# Mutations in a minibinder against Blattabacterium ferritin

The target was ferritin from Blattabacterium.

Target sequence: MLSEKIQTELIKQLNRESESSQLYLSMASWVERKGYEGICEFLYDHSNEERIHMLKLIRYINKRGGNVVSYNNNISIINITCVSLKELFMKLFEHEKKISKEINYLVEISFQEKDYFTYSFLQWYVEEQIEEEALSKMILDKIKLIGEDKGGLYLFDRDIKNFHKNKKF

Starting binder sequence: HHRPLSRRARRRLRELARRNRRAIRRGESDDDVLLGIFFFLQELAVEFFYDDAFFDFFLELAELNGGDDTTARDVLDFIERRLQ

Predicted starting complex, target first:
Amino acid sequence: MLSEKIQTELIKQLNRESESSQLYLSMASWVERKGYEGICEFLYDHSNEERIHMLKLIRYINKRGGNVVSYNNNISIINITCVSLKELFMKLFEHEKKISKEINYLVEISFQEKDYFTYSFLQWYVEEQIEEEALSKMILDKIKLIGEDKGGLYLFDRDIKNFHKNKKF
Amino acid sequence: HHRPLSRRARRRLRELARRNRRAIRRGESDDDVLLGIFFFLQELAVEFFYDDAFFDFFLELAELNGGDDTTARDVLDFIERRLQ
Repeated sequence: MLSEKIQTELIKQLNRESESSQLYLSMASWVERKGYEGICEFLYDHSNEERIHMLKLIRYINKRGGNVVSYNNNISIINITCVSLKELFMKLFEHEKKISKEINYLVEISFQEKDYFTYSFLQWYVEEQIEEEALSKMILDKIKLIGEDKGGLYLFDRDIKNFHKNKKF
Repeated sequence: HHRPLSRRARRRLRELARRNRRAIRRGESDDDVLLGIFFFLQELAVEFFYDDAFFDFFLELAELNGGDDTTARDVLDFIERRLQ
């Protein structure tokens, strides 16, 4: 059975995954209005992945005798009327780094409490965050390199569908 | 109701069971064997995270360990029964 501290932190984490899904949707909506169909599809697919992460957390908490309570979050939705593509991906990268810190804290407390099933469950989230940070950083660096080159943006938008996570052990 | 585990997942779980049964025979403490099981399970959780059958199985293991007196033998017995 989950400790009260672990249950609280896991519920916070599932709400972070929900916030991540909503953030990717807001970003997808913004880029669609700018005509970046490839980037839009990429962001929409990532929103669905974050929802899967949230759902697996819910199932885990329930199986460990926890009580899933919907967290009323104050999500800071990105202001899409004032955002450049560069700023959008800067915010995405910073968001992924913040999530990584939160996952690492959860790993730490699970290990301190000798909750090894929670520790083992979280290791996938650790590996996922390594890949998410790397992907978001790579995209940001490509956007910086392209700058305002419309030809470069067209090719990036066309080719971003080939960016994927394929490291499943 | 149990989804069948993939051949690859079954092979990996058999490896887990064999290694930790050997640890028990060598006289390793229950806590040390449990830790070894959990480190192996951590590798499998990453490897099979999107495998619905394995994830359901992992959740059943997590539910089993909800009791304070669950031993390494109890965990291995559960794993081996599921592999039959």

All structures and outcomes described here were predicted by computation, and none was measured.

## 1. Positions 35 and 59

Mutating the binder from L to R at position 35 and L to F at position 59 gave a design that ranked far worse than the starting sequence, which remained the baseline. L35, in helix 2, had rested against target Y116, and L59, in helix 3, against target R59, Y60 and K63. The mutant could not be placed reliably, so either the added charge or the bulkier ring may have been responsible.

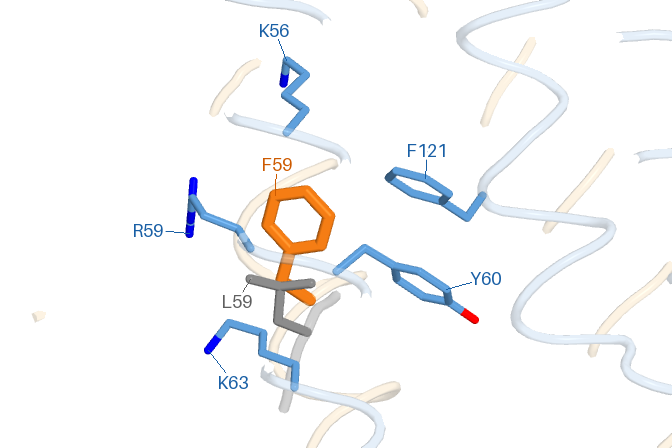
L to F at position 59, with the old side chain gray, the new one orange, and target K56, R59, Y60, K63 and F121 blue. The close-ups each come from a single predicted structure, whose polar contacts are dashed; some don't hold up in repeat predictions, and the text doesn't count them.

## 2. Positions 45 and 63

With A to S at position 45 and E to L at position 63, the design ranked level with the baseline and was not adopted. Position 45 only grazed the target with either residue. Leucine gave up the salt bridge from binder E63 to target K63, suggesting that this charge pair was dispensable.

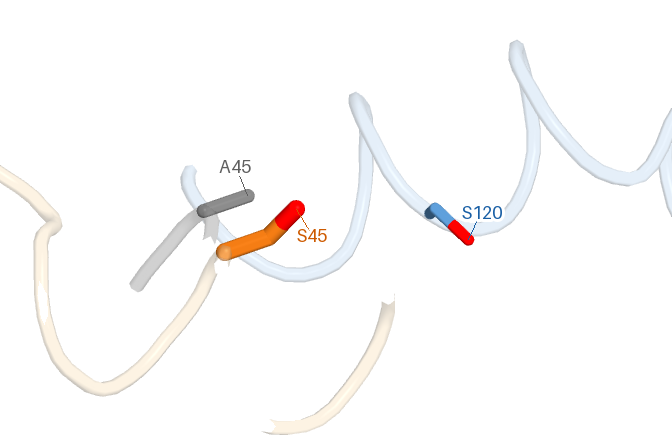
A to S at position 45, beside target S120.

## 3. Position 42

Q to A at position 42 was far superior by the score and became the baseline. Alanine lay against target S120 and Q123, as glutamine had, while binder F39 gained contact with target F111 and binder E63 settled against target K63. The small, helix-favoring side chain may have let helix 2 seat more comfortably.

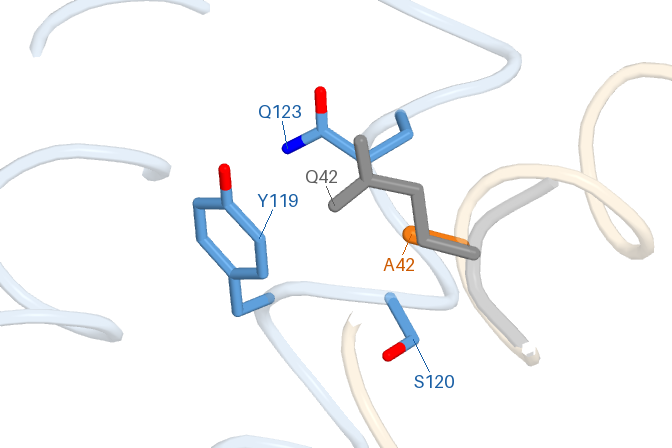
Q to A at position 42, with target Y119, S120 and Q123.

## 4. Position 55

The design carrying F to L at position 55 ranked worse and was set aside. Phenylalanine had spanned target K56, R59 and F121, whereas leucine reached only K56. Hydrophobicity alone seemed insufficient to replace the broad ring.

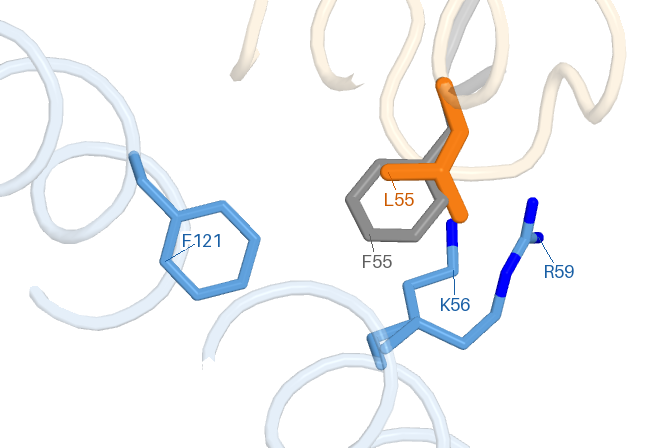
F to L at position 55, with target K56, R59 and F121.

## 5. Positions 38 and 58

Combining F to Y at position 38 with F to N at position 58 ranked far worse, leaving the baseline unchanged. Binder F38 had touched target Y116 and F117, and binder F58 had covered target Y60, F117, S120 and F121. A small polar asparagine probably suited that aromatic patch poorly, but no dependable complex was predicted and neither mutation was tested alone.

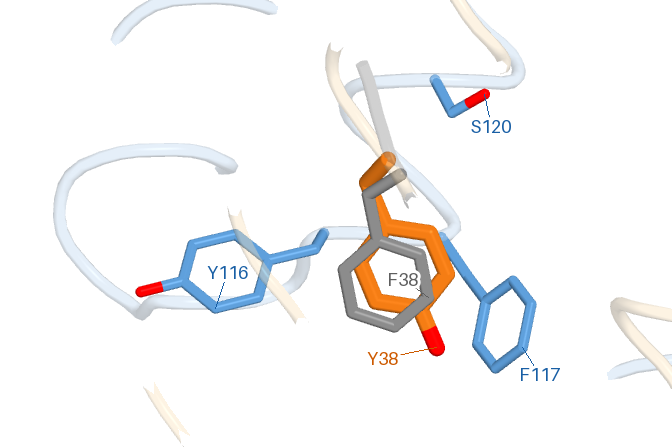
F to Y at position 38, with target Y116, F117 and S120.

## 6. Positions 43 and 49

E to D at position 43 together with F to R at position 49 ranked far better, and both entered the baseline. Neither residue at position 43 made a lasting target contact. In the binder's loop, F49 had lain against target K56, W124 and Y125. Arginine instead formed a salt bridge with target E131, a contact with E127 and a backbone hydrogen bond to W124. Binder Y50 also gained a hydrogen bond to target E131. Matching this acidic stretch with a positive charge was the likeliest explanation, although the arginine was not tested separately.

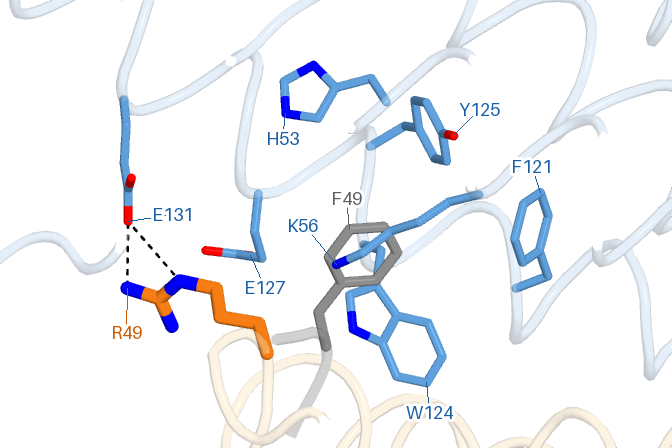
F to R at position 49, with target residues including K56, W124, Y125, E127 and E131.

## 7. Positions 38 and 63

The ranking was essentially unchanged by F to N at position 38 and E to W at position 63, and the baseline stood. Asparagine preserved the contacts with target Y116 and F117 and the backbone hydrogen bond to S120, adding a further hydrogen bond to that serine. Tryptophan leaned on target K63 without the salt bridge. An aromatic ring thus appeared unnecessary at position 38, at least in this pairing.

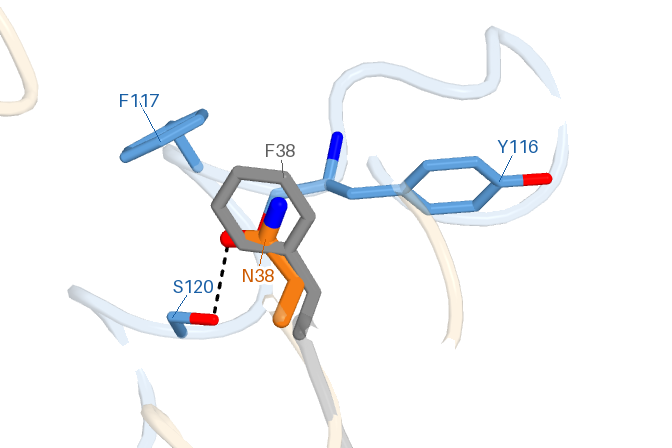
F to N at position 38, with target Y116, F117 and S120.

## 8. Positions 35, 55 and 56

A design with L to M at position 35, F to M at position 55 and D to L at position 56 was far inferior by the score and was dropped. Binder L35 had contacted target F111 and Y116, while F55 had met target K56, R59, F121 and W124. Binder D56 had formed a salt bridge with target R59, which leucine cannot do. Without a trustworthy model of the complex, the loss could not be apportioned.

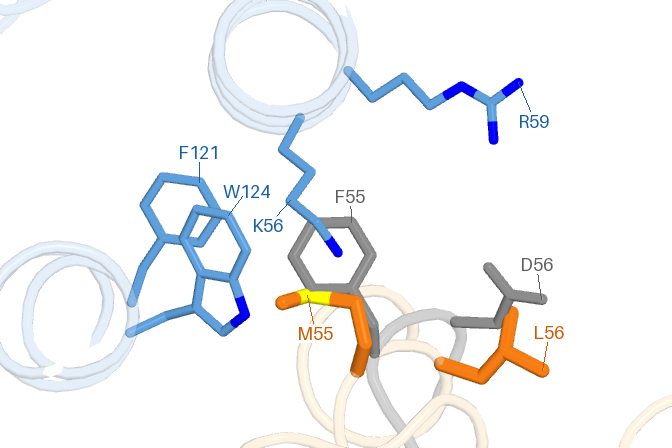
F to M at position 55 and D to L at position 56, with target K56, R59, F121 and W124.

## 9. Position 50

Y to K at position 50 ranked about equal to the baseline and was not retained. Tyrosine's hydrogen bonds to target E131 and K168 gave way to one with the backbone of target N166, while contact with K168 persisted. Binder D52 also gained a salt bridge with target K56, so gains and losses may have balanced.

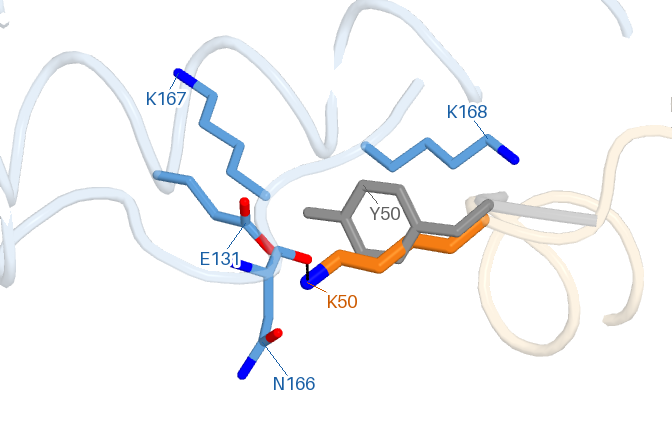
Y to K at position 50, with target E131, N166, K167 and K168.

## 10. Positions 38, 41 and 42

Together, F to L at position 38, L to T at position 41 and A to S at position 42 ranked far worse and were discarded. Leucine still met target Y116 but lost F117 and the backbone hydrogen bond to S120, both of which asparagine had preserved in design 7. Position 41 remained marginal. Serine exchanged alanine's contact with target Q123 for a hydrogen bond to S120, and binder L35 lost target F111. Helix 2 as a whole appeared less well seated.

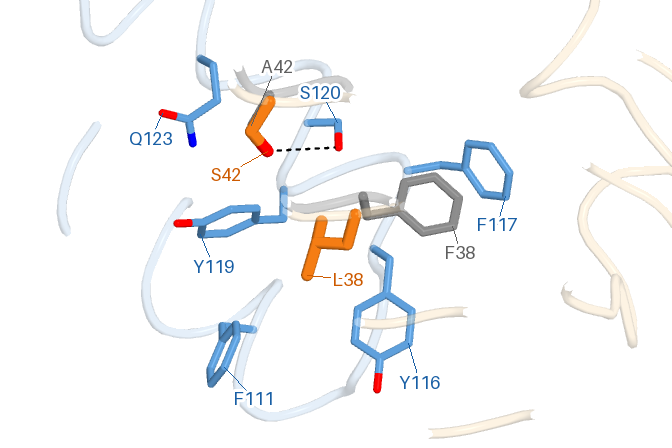
F to L at position 38 and A to S at position 42, with target residues including Y116, F117, S120 and Q123.

## 11. Position 55

On its own, F to M at position 55 was far inferior by the score, so phenylalanine stayed. Methionine retained target K56 and W124 but lost R59 and F121, just as leucine had. Binder L35 also lost target F111, and new contacts from binder A42, V46 and R49 did not compensate. This mutation could therefore explain much of the decline in design 8.

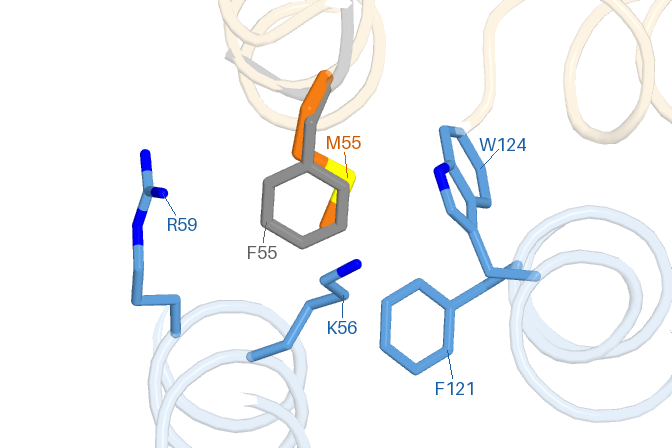
F to M at position 55, with target K56, R59, F121 and W124.

## 12. Positions 59 and 63

Pairing L to K at position 59 with E to L at position 63 ranked far worse, and the baseline was kept. No reliable binding arrangement emerged. Because leucine at position 63 had been tolerated in design 2, suspicion fell on the lysine. It replaced a hydrophobic contact with target R59, Y60 and K63 with a charge that the basic residues would be expected to repel.

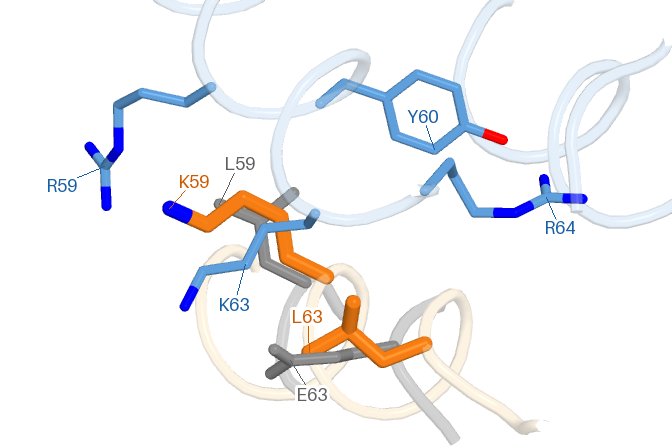
L to K at position 59 and E to L at position 63, with target R59, Y60, K63 and R64.

## 13. Positions 45, 58 and 61

The combination of A to R at position 45, F to I at position 58 and L to K at position 61 ranked far worse and went no further. Binder A45 had touched target W124, L61 had touched target F117, and F58 had reached both, along with target Y60, S120 and F121. Removing a ring and adding charges plausibly disrupted this hydrophobic cluster, although the mutant's placement was too uncertain to tell.

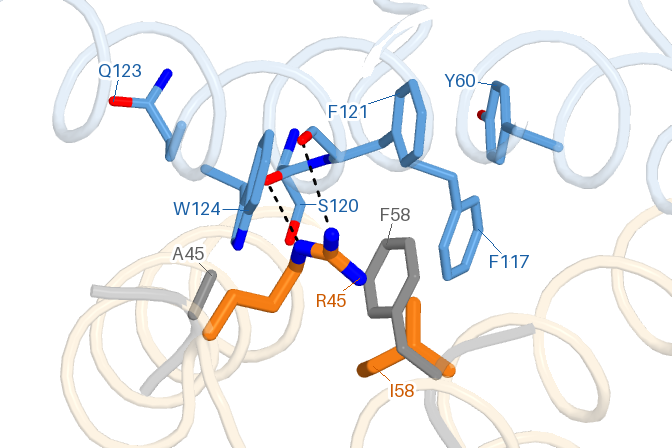
A to R at position 45 and F to I at position 58, with target residues including Y60, F117, F121 and W124.

## 14. Positions 46, 49 and 67

With V to R at position 46, R to Y at position 49 and G to V at position 67, the design was far inferior by the score and was rejected. Binder V46 had rested on target E127, and G67, in a loop, had brushed target M1 and R64. Tyrosine could not reproduce the salt bridge to target E131, and valine may have strained the loop, but no credible complex was available to check either idea.

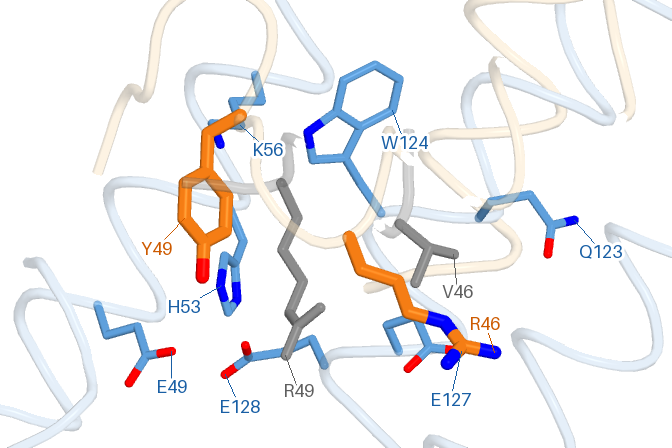
R to Y at position 49 and V to R at position 46, laid onto the earlier design's pose, with target residues including Q123, W124, E127 and E128.

## 15. Positions 45, 60 and 64

Introducing A to M at position 45, E to D at position 60 and L to E at position 64 gave a design that ranked better and became the baseline. Aspartate formed a salt bridge with target K63, where glutamate had made no stable contact. Methionine only skimmed target S120, F121 and W124, and position 64 stayed unengaged. Binder F54, F55 and F58 lost contact with target W124, while binder A42, V46 and R49 gained target S120, Q123 and W124, respectively. The salt bridge may have helped, but no mutation could be credited individually.

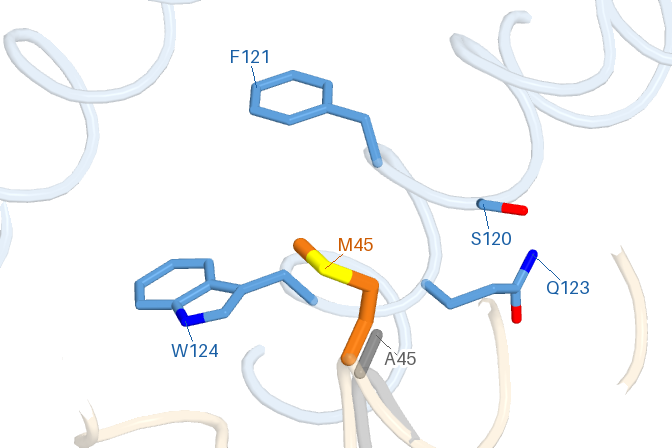
A to M at position 45, with target S120, F121, Q123 and W124.

## What the predictions favored

Design 15 was the best overall, ranking far better than the start with a confidently predicted interface. It combined the mutations of designs 3, 6 and 15.

Final binder sequence: HHRPLSRRARRRLRELARRNRRAIRRGESDDDVLLGIFFFLADLMVEFRYDDAFFDFFLDLAEENGGDDTTARDVLDFIERRLQ

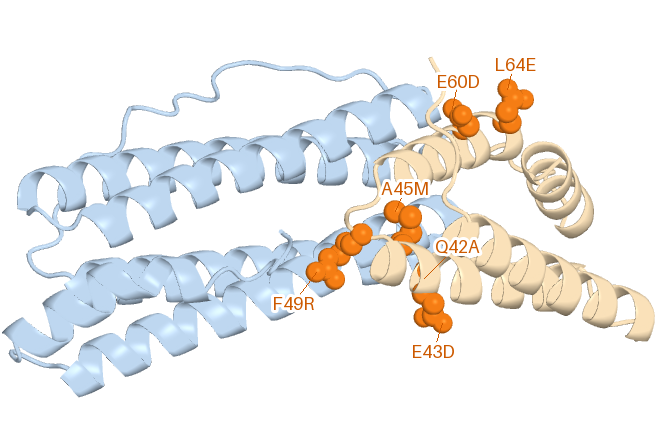
The final complex, with the target pale blue, the binder pale orange and side chains that differ from the start as orange spheres.

The predictions favored a hydrophobic binder face over the target's aromatic residues, carried by L35, F38 and F39 in helix 2 and F55, F58, L59 and L61 in helix 3. Single mutations gave the clearest evidence, supporting phenylalanine at position 55 and a small alanine at 42. Around this face, the best design offered complementary charges: R49 toward target E127, E128 and E131, and D56 and D60 toward target R59 and K63, respectively.

Binder positions 50 and 63 tolerated change, as did 38 when its contacts with target F117 and S120 survived. The predictions argued against leucine or methionine at position 55. Less certainly, because the mutations came in groups, they also argued against removing the ring at 58 or placing positive charge at 35, 45, 59 or 61.